# Mutating a minibinder against a probable molybdenum cofactor guanylyltransferase

The target is a probable molybdenum cofactor guanylyltransferase from Campylobacterales, possibly a single domain of it: MIFPIPCVIFAGGRSSRMGQDKSLLPFRGHKSLTHFQYARLLPLFESLYISTKIDKFGKAFPLILDDYKDVFSPMVALASVLEAFKDTYIFCLSVDAPFVEKEQIQKLWNAALETKAKAIIPQDANTKHPLCGLYHSSLAKKAREFATTQNHKLSFLLEKNTTCFVDFEDSAPFANLNHFSEYEAAL

The starting design is a 69-residue minibinder: MSKDKSLSIKIRVEPDEDDEDEDGNKVVVEVEYTQKTENGDKYTIQLEEDTDEEDAEEKLKEFLKQYGL

Modelled complex:
Amino acid sequence: MIFPIPCVIFAGGRSSRMGQDKSLLPFRGHKSLTHFQYARLLPLFESLYISTKIDKFGKAFPLILDDYKDVFSPMVALASVLEAFKDTYIFCLSVDAPFVEKEQIQKLWNAALETKAKAIIPQDANTKHPLCGLYHSSLAKKAREFATTQNHKLSFLLEKNTTCFVDFEDSAPFANLNHFSEYEAAL
Amino acid sequence: MSKDKSLSIKIRVEPDEDDEDEDGNKVVVEVEYTQKTENGDKYTIQLEEDTDEEDAEEKLKEFLKQYGL
Repeated sequence: MIFPIPCVIFAGGRSSRMGQDKSLLPFRGHKSLTHFQYARLLPLFESLYISTKIDKFGKAFPLILDDYKDVFSPMVALASVLEAFKDTYIFCLSVDAPFVEKEQIQKLWNAALETKAKAIIPQDANTKHPLCGLYHSSLAKKAREFATTQNHKLSFLLEKNTTCFVDFEDSAPFANLNHFSEYEAAL
Repeated sequence: MSKDKSLSIKIRVEPDEDDEDEDGNKVVVEVEYTQKTENGDKYTIQLEEDTDEEDAEEKLKEFLKQYGL
């Protein structure tokens, strides 16, 4: 354990591509992308959970279930995650971002300790990565408010609360597997 | 020298069409503070706050105080 906080892997999205859920596709010798993410991140954090709408993993992981089962939204998932903890940061990572390592997480954690901002989000020259960051559990009520008013873009939450963006020169760790061809290239 | 520091403050007064009173205005305070740490890390700390004219100065002062500005 290096970071004395929980980590949550967000695996609740759907993929319509070939009728397959990317979180369930085999990856680098693991049964699924989710198993890969769980195994590699578990040693780094105090605890590790999967955010999902249903248990699609056969009880393999501790879960935080999404309260709104008919709504697919990163804000709804985040609200449920933040409500599960008290007075702590949570490292929140999309299952689709398998390249984030301890070095990036360490810089984010250092920024959280220095700034005490409510959210700590990496940015590179091109974009910000809101599903690869630290969120303080005190954001739970605001996240739930946005989730219930259909303002589900994470940028809305980040704009209305003190957010620290941490600059990274290299964008490669934050790459997402958005398409099947990217998944195949990453094997 | 402090060449990697910047502070941007934007304050706007906008009509508030929700449930404001007869004045119907809101104040939007946008703060962005960028600094480079001793380790060479670069942080951009931002806040956007919807408020009223009476509270805007206090909210800005709180932000600035928190970051030693």

The site combines an exposed target strand, T163 to D167, with a helical patch around A111, E114 and T115 and a neighbouring stretch from E159 to T162. The binder lays its third strand along the target strand, and its helix reaches T115. All structures and outcomes here are predicted by computation, not measured. Each variant is compared with the baseline, the best design up to that point.

## Y43R and Y67K

If I introduce Y43R and Y67K, does predicted binding go down? Yes, it drops sharply. The binder's Y43, on strand 3, lies against the target's A111, E114, T115, C164 and V166, while Y67 on its helix rests on T115. The variant has no reliable pose. Flexible, charged side chains probably suit this largely uncharged patch poorly.

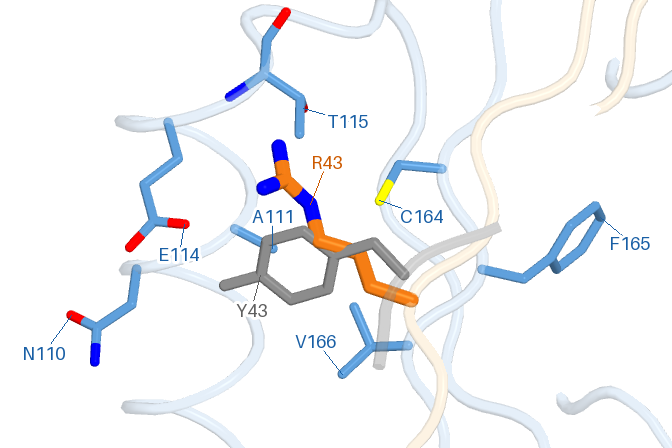
Y43R laid onto the baseline's pose near A111, E114, T115 and V166, with the old side chain gray, the new one orange and target residues blue. In every panel, a dashed line is a polar contact in that particular model; the discussion ignores those that don't recur across predictions.

## K42Y and E49K

Suppose someone swaps in K42Y and E49K, both on strand 3. Is that an upgrade for predicted binding? No, a downgrade, and the binder cannot be placed with confidence. K42 forms a salt bridge with the target's D167, which tyrosine cannot do. E49 has no lasting contact, so the lost charge at 42 is the likelier cause.

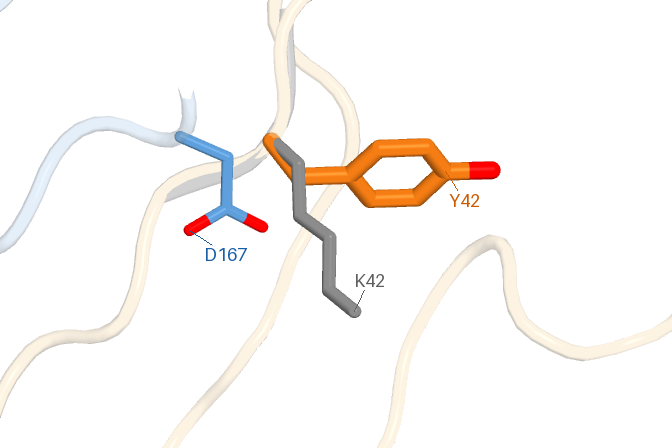
K42Y beside the target's D167.

## V28N and Q46S

Following V28N and Q46S, how does the binder compare with the baseline? It is predicted to bind better. Position 28, on strand 2, makes no regular target contact either way. On strand 3, serine keeps the backbone hydrogen bond to the target's T163 but gives up glutamine's packing on F165. The contacts do not explain the gain. Both mutations join the baseline.

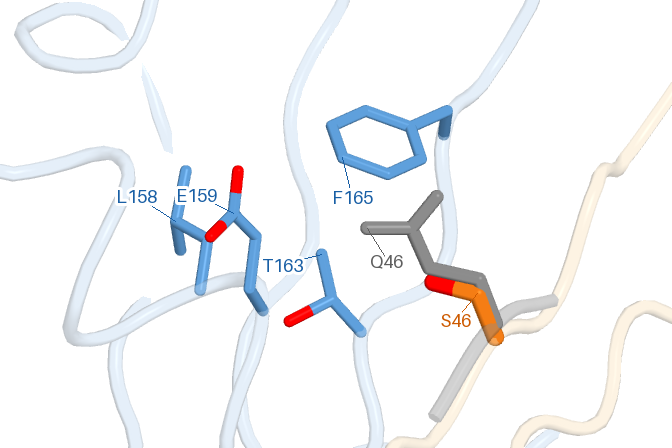
Q46S near the target's T163 and F165.

## K42Y and E48L

If K42Y and E48L are the only differences from the baseline, does predicted binding stay the same? No, it decreases greatly, and no dependable pose emerges. These strand 3 mutations remove the charges that pair K42 with the target's D167 and E48 with its K160. Both variants containing K42Y have fared badly, though neither tests it alone.

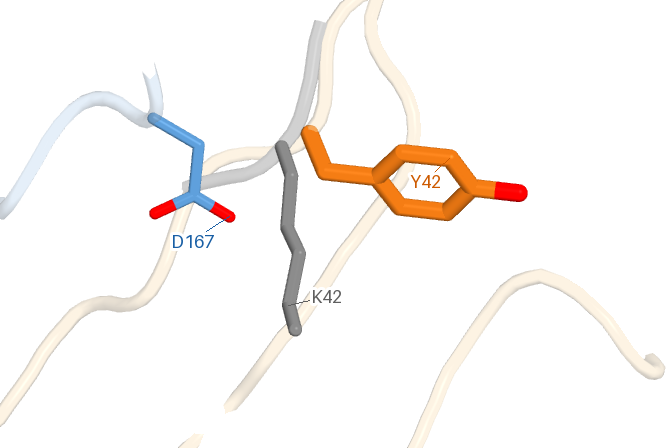
K42Y next to the target's D167.

## E48N and E49I

I only have budget for variants that improve predicted binding. Does E48N with E49I qualify? It qualifies, with a large predicted gain. The binder's E48 forms a salt bridge with the target's K160 but also sits near the negative E159. Asparagine keeps the backbone hydrogen bond to E159 and packs against it, so relief from repulsion may outweigh the lost bridge.

Next door, E49 only grazes K160 and I49 makes no steady contact, although isoleucine generally favors strands and could also contribute. Both mutations are carried forward.

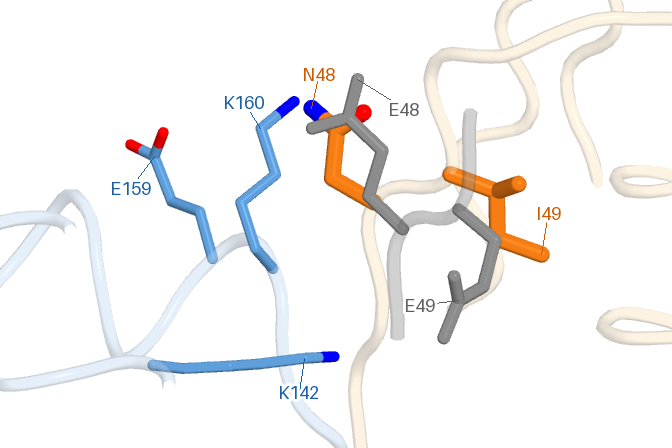
E48N and E49I near the target's E159 and K160.

## Y43H and L47V

True or false: Y43H with L47V strengthens predicted binding. False; it gets weaker. Histidine still reaches the target's T115, C164 and V166 but loses A111 and E114. Further along strand 3, valine keeps leucine's contact with N161 and adds T162. The binder's K42 also loses its salt bridge to D167. The smaller ring at 43 may cover the helical patch too thinly.

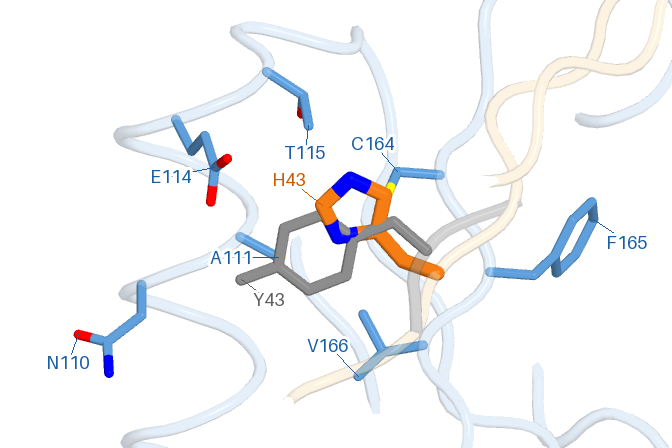
Y43H among the target's A111, E114, T115, C164 and V166.

## I45V and L47I

If I make the strand 3 mutations I45V and L47I, does predicted binding go down? Yes, it drops. V45 touches the target's T115 and C164 just as isoleucine does, and I47 keeps N161 while adding T162. On the binder's helix, F63 loses its packing on T162. The contacts change little, so the cause is unclear; valine may fill its space less snugly.

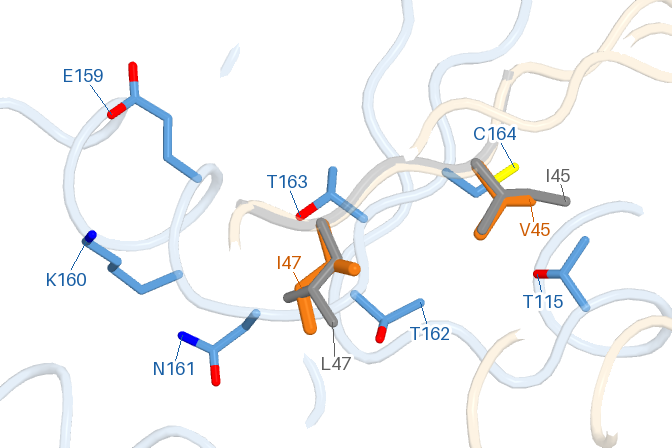
I45V and L47I facing the target's T115, N161, T162 and C164.

## N48Q and F63R

Would swapping in N48Q and F63R upgrade predicted binding? No, it is a major downgrade. Q48 loses the backbone hydrogen bond to the target's E159 and merely brushes E159 and K160. On the helix, R63 replaces aromatic packing on T162 with a hydrogen bond.

The binder's I45, L47 and Q66 also lose contacts with C164, N161 and T115, respectively. Such widespread loosening suggests a shifted fit, which either mutation could cause.

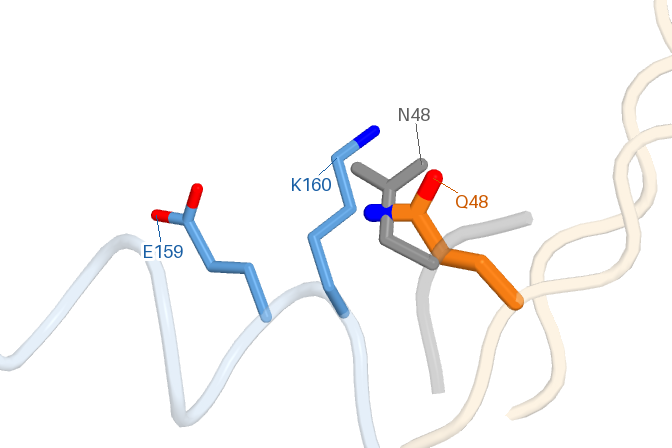
N48Q beside the target's E159 and K160.

## T44Y and D50Q

After T44Y and D50Q, both on strand 3, how does the binder compare? It is predicted to bind far worse than the baseline. Y44 keeps the backbone hydrogen bond to the target's F165 and adds packing there. Q50 trades a salt bridge with K160 for a hydrogen bond, and the K42 bridge to D167 disappears too.

The binder's Y43 gains a hydrogen bond to E114, and L47 picks up T162. These additions apparently cannot offset losing the charge pairs at both ends of the strand.

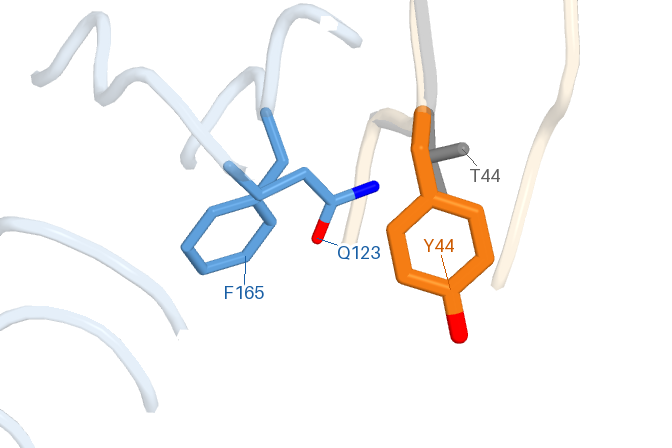
T44Y near the target's Q123 and F165.

## Y43P and Y67M

With Y43P and Y67M as the only changes, does predicted binding remain the same? No, it falls steeply, leaving no trustworthy pose. Proline removes the ring that covers the target's helical patch and probably distorts strand 3. Methionine lacks the hydroxyl and flat ring of Y67, which hydrogen-bonds to the target's T115 backbone and packs on T115 and T162.

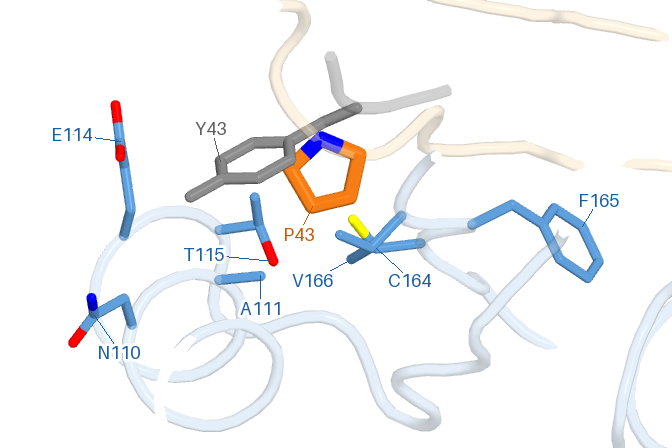
Y43P laid onto the baseline's pose near the target's A111, E114, T115 and V166.

## I45F and L47H

If only predicted improvements make the cut, does I45F with L47H qualify? It doesn't; computed binding goes far down. F45 still meets the target's T115 and C164, while H47 contacts K160 instead of N161. The binder's Y43 gains a hydrogen bond to E114, but S46 loses its backbone bond to T163, and F63 and Q66 lose their contacts. The rings may be wedging the paired strands apart.

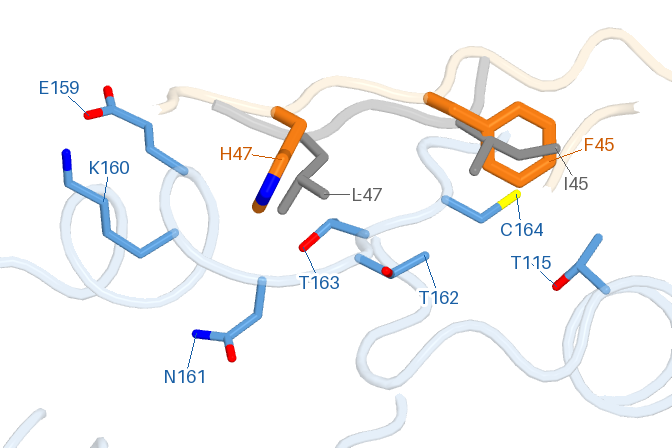
I45F and L47H near the target's T115, K160, N161 and C164.

## L47P and N48R

True or false: L47P with N48R improves predicted binding. False; it gets much weaker, and the docking becomes uncertain. In the baseline, L47 rests on the target's N161 and N48 bonds to the E159 backbone. Proline is likely to disrupt this end of strand 3, and arginine brings a positive charge near K160, though it might also pair with E159. Their effects cannot be separated.

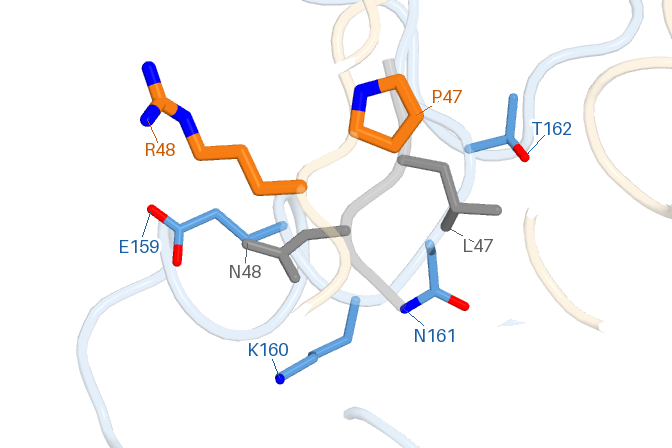
L47P and N48R beside the target's E159, K160, N161 and T162.

## V31I and Q35I

If I introduce V31I and Q35I, does predicted binding go down? No, it goes up. Both sit on strand 2. Q35 only skims the target's E114, and neither isoleucine holds a target contact, so the interface offers no direct explanation. These strand-favoring side chains may steady the binder's own sheet. Both enter the baseline.

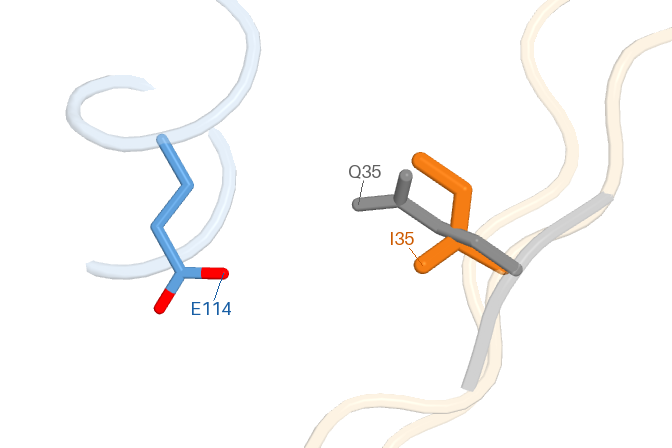
Q35I near the target's E114.

## G24A and D41N

Suppose someone puts in G24A and D41N. Is that an upgrade for predicted binding? No, more of a wash, so the baseline stays. Position 24 lies in a loop with no regular target contact. D41, on strand 3, forms a salt bridge with the target's K107 in the starting design but hardly reaches it in this baseline. Asparagine is equally marginal, which may be why removing the charge matters little.

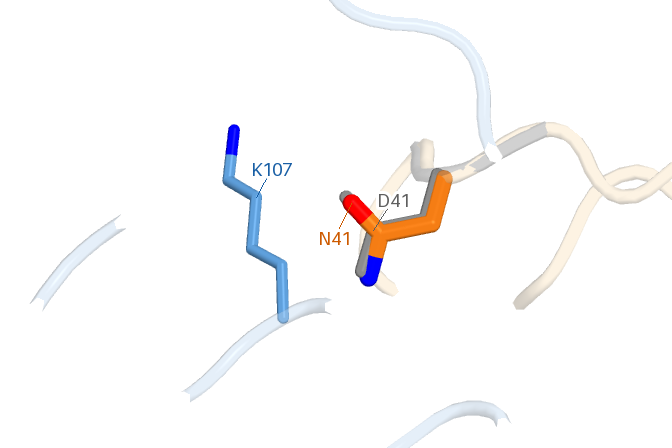
D41N near the target's K107.

## V29I and N39D

Following V29I and N39D, how does predicted binding compare with the baseline? It is comparable, and neither mutation is kept. Position 29 on strand 2 and position 39 in a loop have no lasting target contact before or after. The binder's F63 loses its packing on T162 and Q66 its hydrogen bond to T115, suggesting that these helix contacts are secondary.

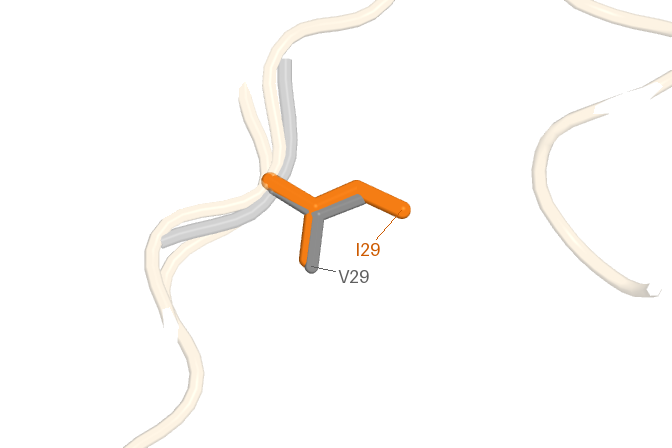
V29I, with no target residue close enough to be drawn.

## K42R and S46Q

If K42R and S46Q are the only differences, does predicted binding remain the same? Yes, roughly, and the baseline stands. Arginine preserves lysine's backbone hydrogen bond, packing and salt bridge with the target's D167, so either positive side chain seems to serve. Q46 keeps the backbone bond to T163 and regains its packing on F165. This hints that serine alone does not account for the earlier gain from V28N and Q46S.

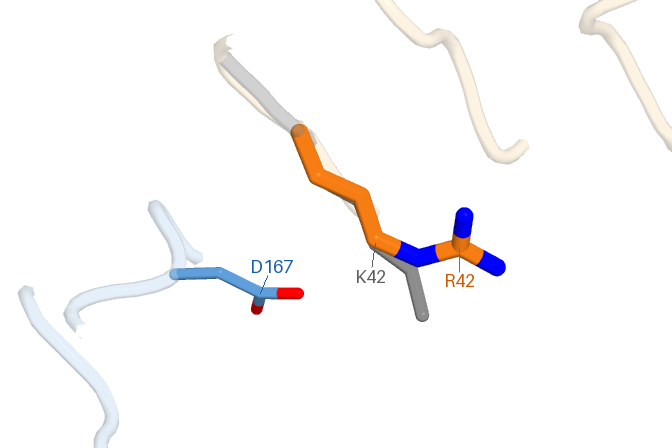
K42R beside the target's D167.

## Y43L and Y67I

On a budget limited to predicted improvements, does Y43L with Y67I qualify? It doesn't; modelled binding drops heavily. L43 keeps the target's A111, C164 and V166 but loses E114 and T115. On the helix, I67 gives up all of tyrosine's steady contacts, and a new contact between the binder's I49 and K160 does not compensate. Hydrophobicity alone appears insufficient: the tyrosines' reach probably matters too.

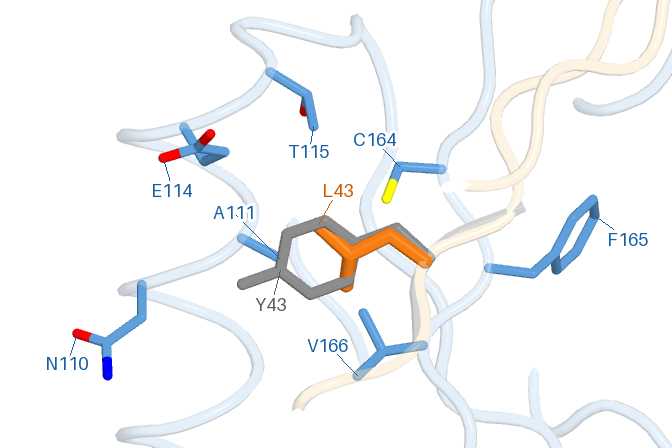
Y43L among the target's A111, E114, T115, C164 and V166.

## What this target wants from a binder

The best design overall carries V28N, V31I, Q35I, Q46S, E48N and E49I. It has a confidently modelled interface and is predicted to bind far better than the start: MSKDKSLSIKIRVEPDEDDEDEDGNKVNVEIEYTIKTENGDKYTISLNIDTDEEDAEEKLKEFLKQYGL

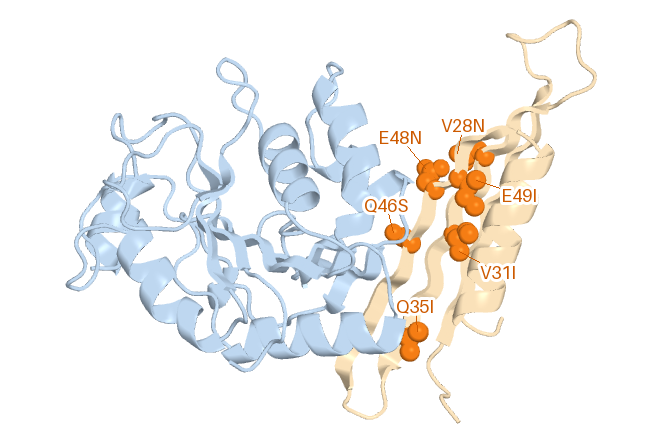
The final complex, with the target pale blue, the binder pale orange and side chains that differ from the start as orange spheres.

The predictions favor a binder strand that pairs with the target's edge, with backbone hydrogen bonds from positions 42, 44, 46 and 48 to D167, F165, T163 and E159. Charge pairs flank it: lysine or arginine at 42 for D167, and aspartate at 50 for K160. At 48 they favor asparagine, short and neutral beside E159, while 46 accepts serine or glutamine.

For packing, they favor tyrosine at 43 across A111, E114, T115, C164 and V166, isoleucine at 45 against T115 and C164, and leucine at 47 against N161 and T162. From the helix, Y67 packs on T115 and T162 and hydrogen-bonds to the T115 backbone, with F63 and Q66 in support. Isoleucines at 31, 35 and 49 may help through the binder's own fold.

The predictions argue against proline in the pairing strand, rings at 45 and 47, replacing the two tyrosines and giving up the flanking charge pairs. Extra contact with F165 brings no evident benefit. Because every variant changes two positions, each of these single-residue preferences remains an inference.